# Designing a nanobody against a Bacteroidota peptidase

The target is a peptidase from Bacteroidota, possibly just one domain of it.

Target sequence: MGTSLWKVTALRDNSKLKKGMSAEIFQANSVNKPSQRVICENLNSKYGTSISEGSCGLTNFDIIKLS

Starting nanobody, numbered sequentially along the chain: QVQLVESGGGLVQAGGSLRLSCAASGRTSDIAAMGWFRQAQGKEREFVATIILSFGITYYTNSVKGRFTISRDDATNTVYLQMNSLKPEDTAIYYCAAARYFSGHIMGRSKYVDYWGQGTQVTVSS

Predicted structure:
């Protein structure tokens, strides 16, 4: 299994989440997409925002496995 | 859970070398990245180096580039930090760190570390 690289891109605005926000995330041993919490944390770190975890539901994102 | 055990610290003269080891045990399949932070007396813990497991991609803080090398042995779930050309400013407690996910967006931020070792002292005398 090993580590996977994922890209997530916001498909729409939702509260402080803005369409087009994106992140690339390395995740261990995962056949599963990055979680809502992980996405929220990465976007807040990248953009300096305070998006609530509840705004980062997976249906708001295009999520692709790059590797 | 994951346990991290550091070794290899000690006292060395400026210009010398040390190699730190960090052995991971437990649910190690849940770890995406392993690395090192350090904390000098009176200072906040700071990022030193990380390696992305499986990919082998490495990251370093600027002050150690060219002098420190992080590497791994997948068979033993052990990462190493080879520290060359040591300076008194490198004196610190060195902590092994592991994280279940990692990105360049969170690099260097200790709050995203999931597991810490107990630390090993490195002292560089002039």
């Amino acid at each position: 299994m090993g580590t996977s690289l994922w890209k997530v891109t916001a498909l729409r605005d939702n509260s402080k989440l803005k369409k087009g926000m994106s992140a690339e995330i390395f995740q261990a041993n995962s056949v599963n997409k990055p979680s809502q919490r992980v996405i929220c944390e990465n976007l807040n770190s990248k953009y300096g925002t305070s998006i609530s975890e509840g705004s980062c539901g997976l249906t708001n994102f295009d999520i692709i496995k790059l590797s | 859970q994951v346990q991290l055990v550091e070794s290899g610290g000690g006292l060395v003269q400026a210009g010398g070398s040390l190699r730190l080891s960090c052995a991971a045990s437990g649910r190690t399949s849940d770890i995406a990245a392993m690395g090192w932070f350090r904390q000098a007396q009176g200072k906040e813990r700071e990022f030193v180096a990380t390696i992305i497991l499986s990919f082998g991609i490495t990251y370093y803080t600027n002050s150690v580039k060219g002098r420190f090398t992080i590497s791994r042995d997948d068979a033993t779930n052990t990462v190493y930090l080879q520290m060359n050309s040591l300076k008194p400013e490198d004196t610190a407690i060195y902590y092994c760190a592991a994280a279940r996910y990692f990105s360049g967006h969170i690099m260097g931020r200790s709050k995203y570390v999931d597991y810490w070792g107990q630390g090993t002292q490195v002292t560089v005398s002039s």

All structures and effects described here are computed predictions, and none rests on a binding measurement.

## CDR2 and CDR3 at target T3 and N42

What do L53A and S103T do to the starting design, our first baseline? Binder L53 hydrogen-bonds through its backbone to target T3, and binder S103 hydrogen-bonds to target N42. The pair is predicted to weaken binding. The nanobody cannot be placed reliably, so either substitution could be responsible.

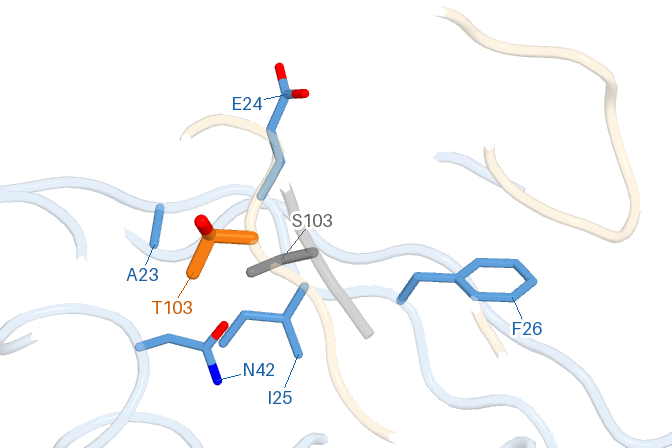
S103T near target E24, I25, F26 and N42, with the old side chain gray, the new one orange and target residues blue. These views use one predicted model apiece and draw its polar contacts as dashes; the text counts only contacts that most of the models share.

What happens with S54R and Y59T? Binder S54 rests against target T3 and hydrogen-bonds to its backbone, while binder Y59 only grazes target F26. This step is predicted to weaken binding and leaves the docking uncertain. Arginine may be too long for the serine's site, though Y59T could also contribute.

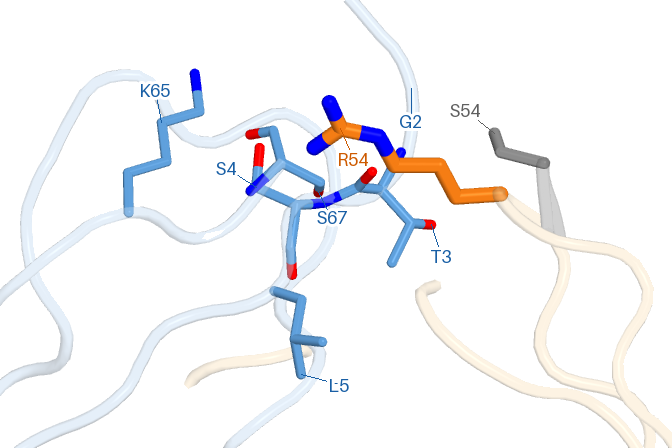
S54R, overlaid on the earlier design's pose, near target G2, T3, S4 and L5.

## CDR1 and the adjoining CDR3

How does the design respond to A32V and G104L? Binder A32 lies against target Q27 and A28; binder G104 has no lasting contact. Together they are predicted to strengthen binding, and both enter the baseline.

V32 additionally reaches target T3 and F26, while L104 still makes no consistent contact. Binder F102 now leans on F26, binder I57 slips away from it, and binder R100 loses its backbone hydrogen bond with target A28. Valine plausibly fills space beside the F26 ring, but its effect is not separated from the leucine's.

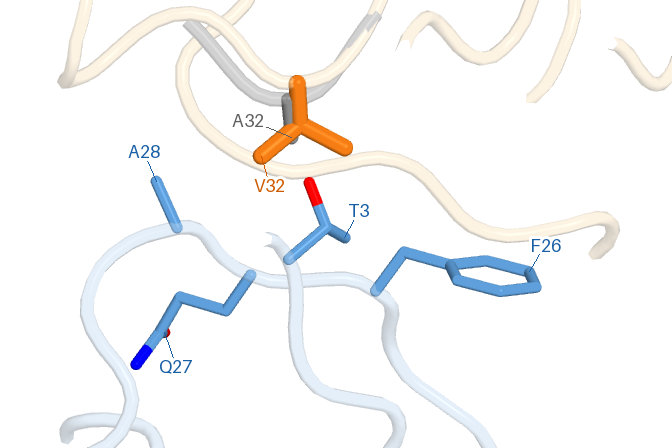
A32V beside target T3, F26, Q27 and A28.

What about I31T with Y112F? Binder I31 has no regular partner on the target, and binder Y112 sits against target E41. The substitutions are predicted to strengthen binding, and both are carried forward. T31 stays out of contact and F112 still meets E41, so the tyrosine hydroxyl seems dispensable. The contacts do not explain the gain.

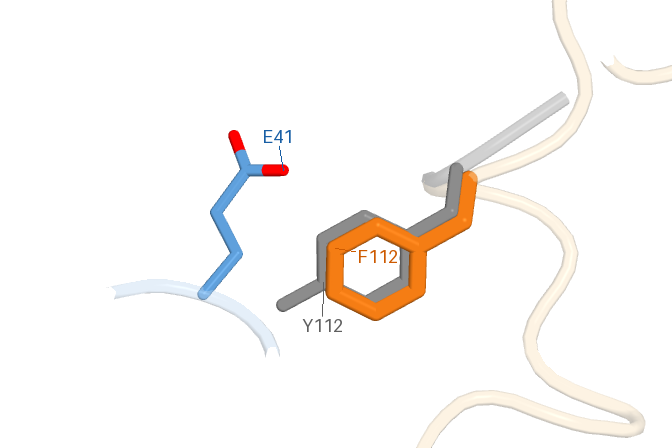
Y112F next to target E41.

## The loops facing target T3, F26 and the helix

What does S54V do alone? In this baseline, binder S54 touches target T3 and hydrogen-bonds to both its backbone and its side chain. Valine is predicted to weaken binding, so serine stays. V54 still touches T3 but loses the hydrogen bonding, and binder D30 loses its bond to target S30. The serine hydroxyl probably supplies something that nonpolar contact cannot replace.

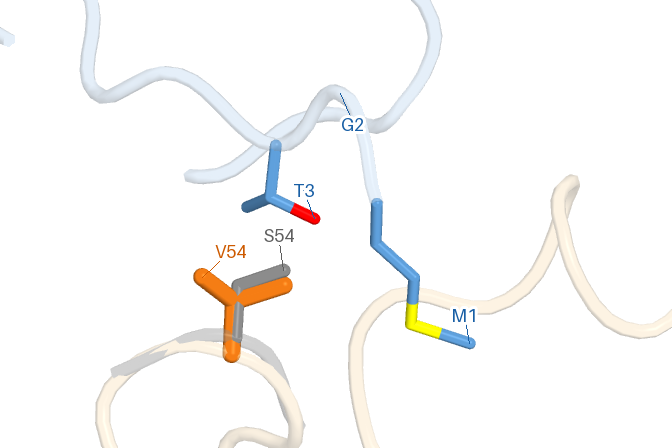
S54V beside target M1, G2 and T3.

How do S54E and F102L fare? Binder S54 is hydrogen-bonded to target T3, and binder F102 lies on target F26, the two also bonding backbone to backbone. This step is predicted to weaken binding sharply, and no dependable arrangement emerges. Glutamate may be too long to mimic serine, and leucine lacks a flat ring to set against F26; either could matter.

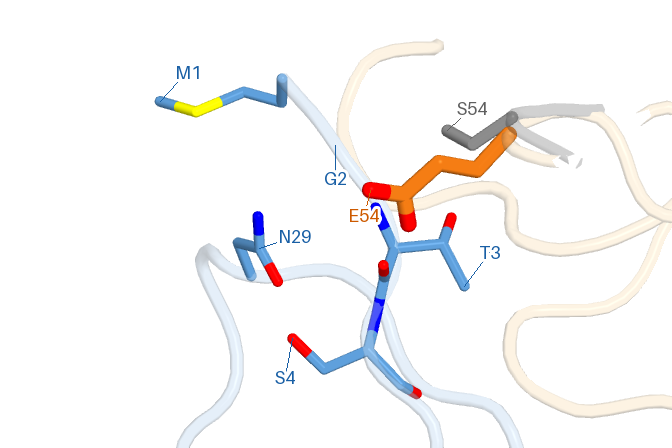
S54E, overlaid on the earlier design's pose, near target M1, G2, T3 and S4.

What if S54Y comes with F55D? Binder S54 bonds to target T3, and its neighbor F55 covers target T3 and F26. The combination is predicted to weaken binding greatly, leaving the nanobody's position unresolved. Likely problems include a bulky ring in a small polar site and a charge against an aromatic surface.

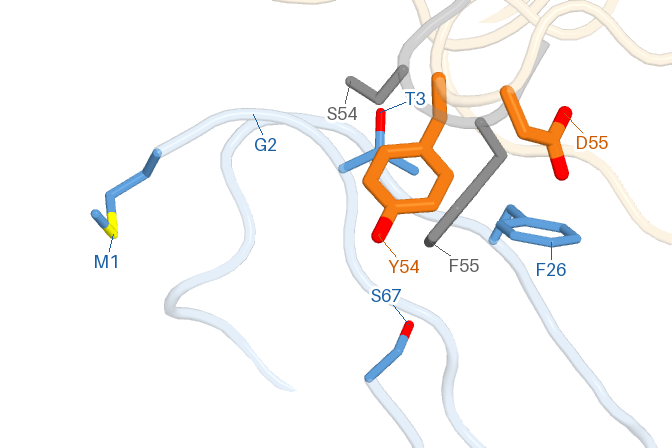
S54Y and F55D near target G2, T3, F26 and S67.

What follows from Y101K and S103L? Binder Y101 nestles against target I25 and V38 and hydrogen-bonds to target E41, while binder S103 bonds to target N42. The pair is predicted to weaken binding severely, and the modelled complex is unreliable. Lysine might pair with E41 but lacks tyrosine's broad ring, and leucine's side chain cannot hydrogen-bond. Their effects cannot be told apart here.

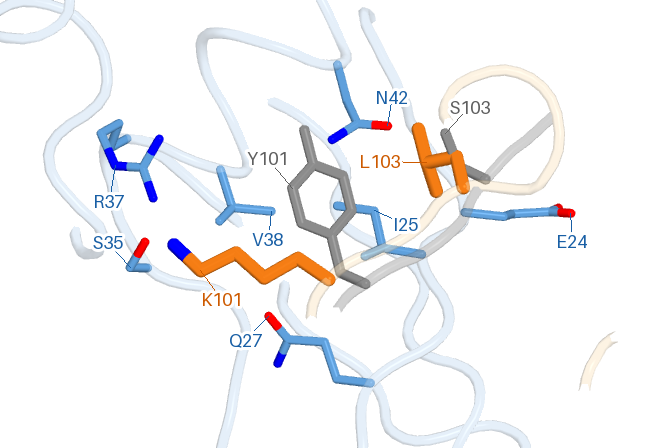
Y101K and S103L, overlaid on the earlier design's pose, near target I25, R37, V38 and N42.

What is the effect of F55I by itself? The ring of binder F55 contacts target T3 and F26. Isoleucine is predicted to weaken binding markedly, with no trustworthy docking. Both side chains are hydrophobic, which suggests that this site depends on the shape and reach of phenylalanine.

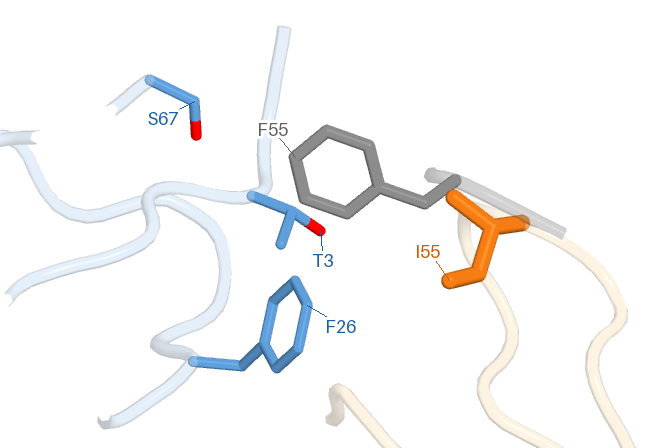
F55I near target T3, F26 and S67.

## The flanks of the three loops

Where do I57F and R109G lead? Binder I57 just brushes target F26, and binder R109 hydrogen-bonds to target S45. The step is predicted to weaken binding, and the baseline stands. F57 makes fuller contact with F26, but G109 no longer engages the target. The lost bond or glycine's flexibility may outweigh the added contact, although the new ring could itself be unfavorable.

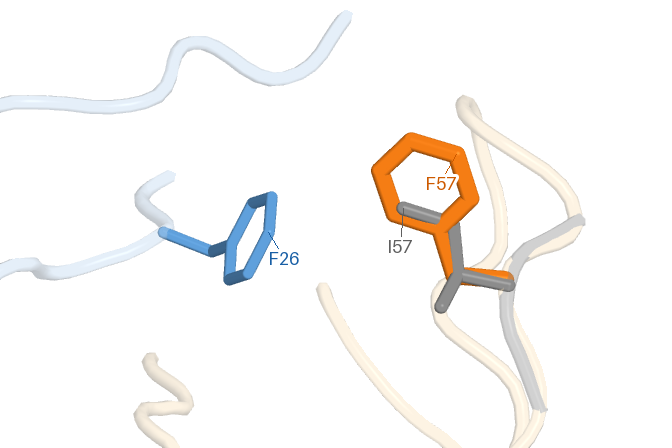
I57F next to target F26.

What does A99M do? Binder A99, at the base of CDR3, makes no sustained contact with the target. Methionine is predicted to strengthen binding and joins the baseline. M99 makes no such contact either, so the interface offers no direct explanation. The larger side chain may support the loop from within.

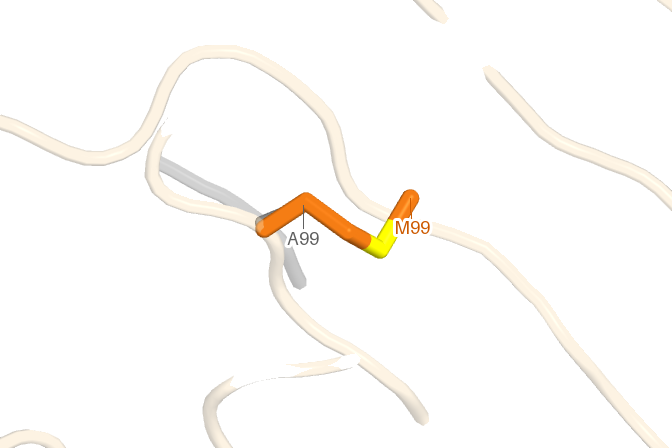
A99M, with no target residue close enough to be drawn.

How do D30I and H105E affect the complex? Binder D30 hydrogen-bonds to target S30. Binder H105 lies among target A23, E24, N42 and K46, hydrogen-bonding to E24 and, through its own backbone, to target S45. The pair is predicted to weaken binding substantially.

I30 loses the S30 bond and only skims target A28. E105 keeps the S45 bond and forms a salt bridge with K46, but gives up A23, E24 and N42; binder I106 also leaves N42. The salt bridge apparently cannot offset the combined losses, and acidic E24 may repel the glutamate.

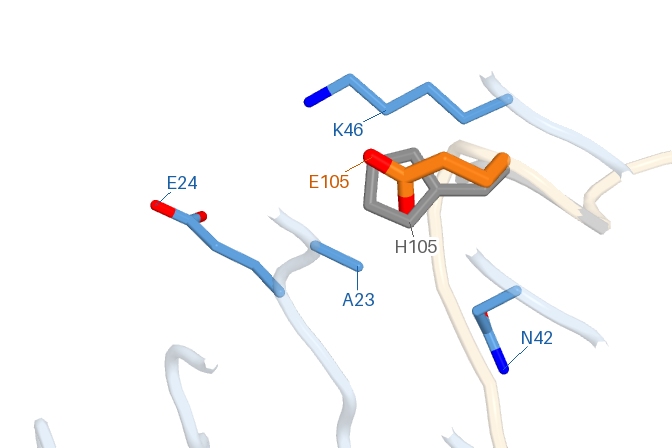
H105E among target A23, E24, N42 and K46.

## The target's F26 strand and its surroundings

What comes of F102Y with S103D? Binder F102 meets target F26 through ring and backbone, and binder S103 bonds to target N42. These substitutions are predicted to weaken binding strongly, and the pose becomes doubtful. The added hydroxyl may crowd the site, or aspartate may sit poorly near target E24.

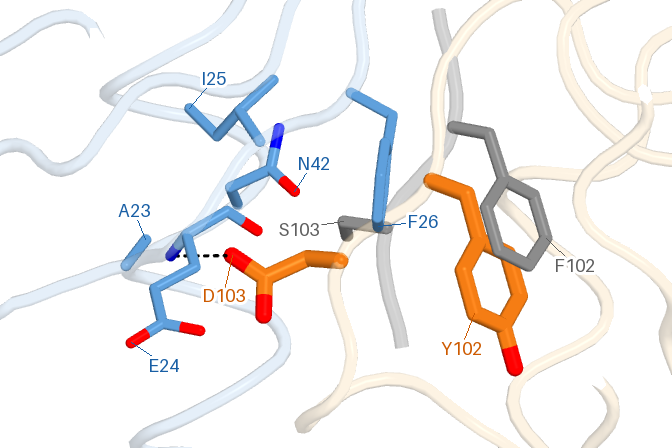
F102Y and S103D near target E24, I25, F26 and N42.

What does Y101R do on its own? Binder Y101 combines nonpolar contact at target I25 and V38 with a hydrogen bond to target E41. Arginine is predicted to weaken binding drastically, and no convincing complex forms in the model. As with lysine, a flexible, positive side chain seems a poor replacement for a ring on this nonpolar patch, even with E41 nearby.

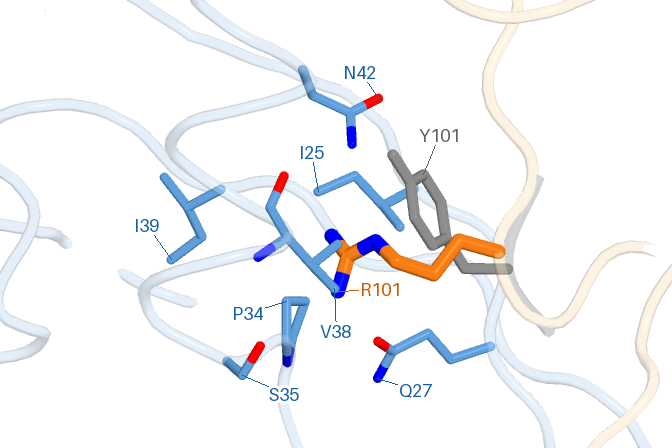
Y101R, overlaid on the earlier design's pose, near target I25, Q27, V38 and N42.

How does S54A combine with F55W? Binder S54 now touches target G2 as well as bonding to T3, and binder F55 spans target T3 and F26. The step is predicted to weaken binding considerably.

A54 loses the hydrogen bonding and hardly reaches T3. W55 keeps F26 but trades T3 for target S67, and the bond from binder D30 to target S30 disappears. Both substitutions probably loosen the hold on T3, though neither is isolated.

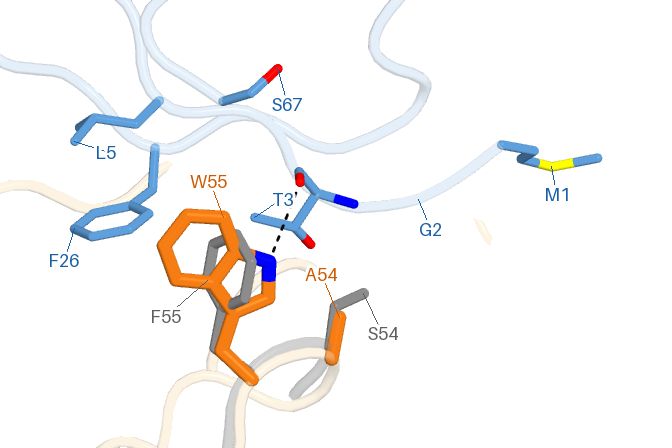
S54A and F55W near target G2, T3, F26 and S67.

What happens with S103I alone? Binder S103 hydrogen-bonds to N42 on the target's helix. Isoleucine is predicted to weaken binding by a wide margin, and the nanobody's placement is uncertain. The site probably needs a very small polar side chain. That fits the earlier paired steps, including the one with threonine, which keeps a hydroxyl but adds bulk.

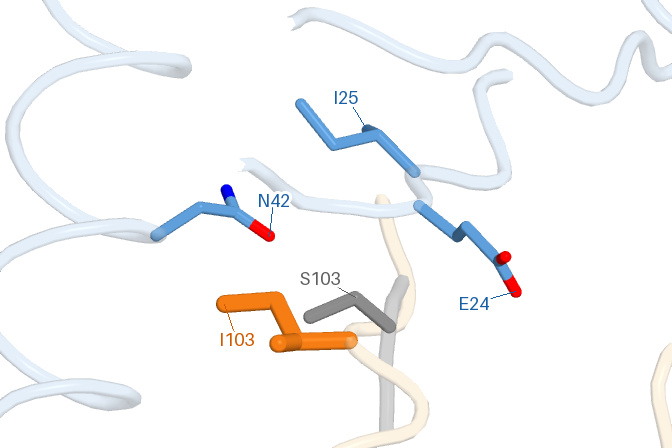
S103I near target E24, I25 and N42.

## The whole interface

The best design carries I31T, A32V, A99M, G104L and Y112F. It is predicted to bind far more strongly than the starting nanobody, although its modelled interface is only moderately certain.

Final sequence: QVQLVESGGGLVQAGGSLRLSCAASGRTSDTVAMGWFRQAQGKEREFVATIILSFGITYYTNSVKGRFTISRDDATNTVYLQMNSLKPEDTAIYYCAAMRYFSLHIMGRSKFVDYWGQGTQVTVSS

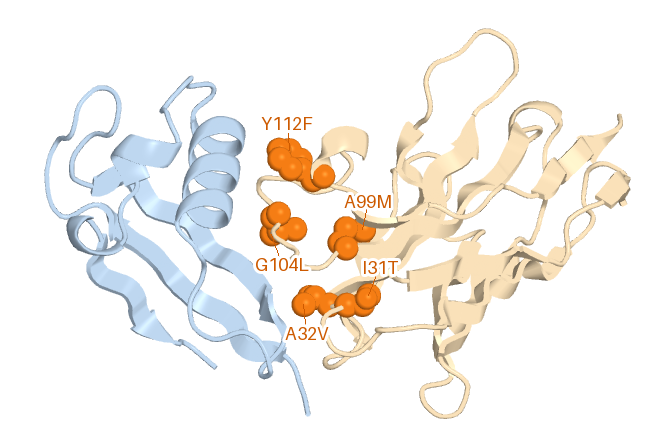
The final complex, with the target pale blue, the binder pale orange and side chains that differ from the start as orange spheres.

The predictions favor a binder that surrounds target F26 with nonpolar side chains: V32, I52, F55 and F102, the last also pairing with the target's backbone. They favor small hydroxyl-bearing residues on either side, with binder S54 bonding to target T3 and binder S103 to target N42. Binder Y101 provides a ring for target I25 and V38 and a hydroxyl for E41. Single substitutions support keeping S54, F55, Y101 and S103.

The case for retaining binder D30, F102, H105 and R109, and for choosing V32 and F112, rests on paired substitutions and is less certain. Positions without direct contact, such as binder 99, can also improve predicted binding.

The predictions argue against bulkier or nonpolar replacements for the two serines, a positive charge at binder 101, and trading phenylalanine at binder 55 for a branched side chain. They also discourage giving up established hydrogen bonds for a new salt bridge or extra nonpolar contact.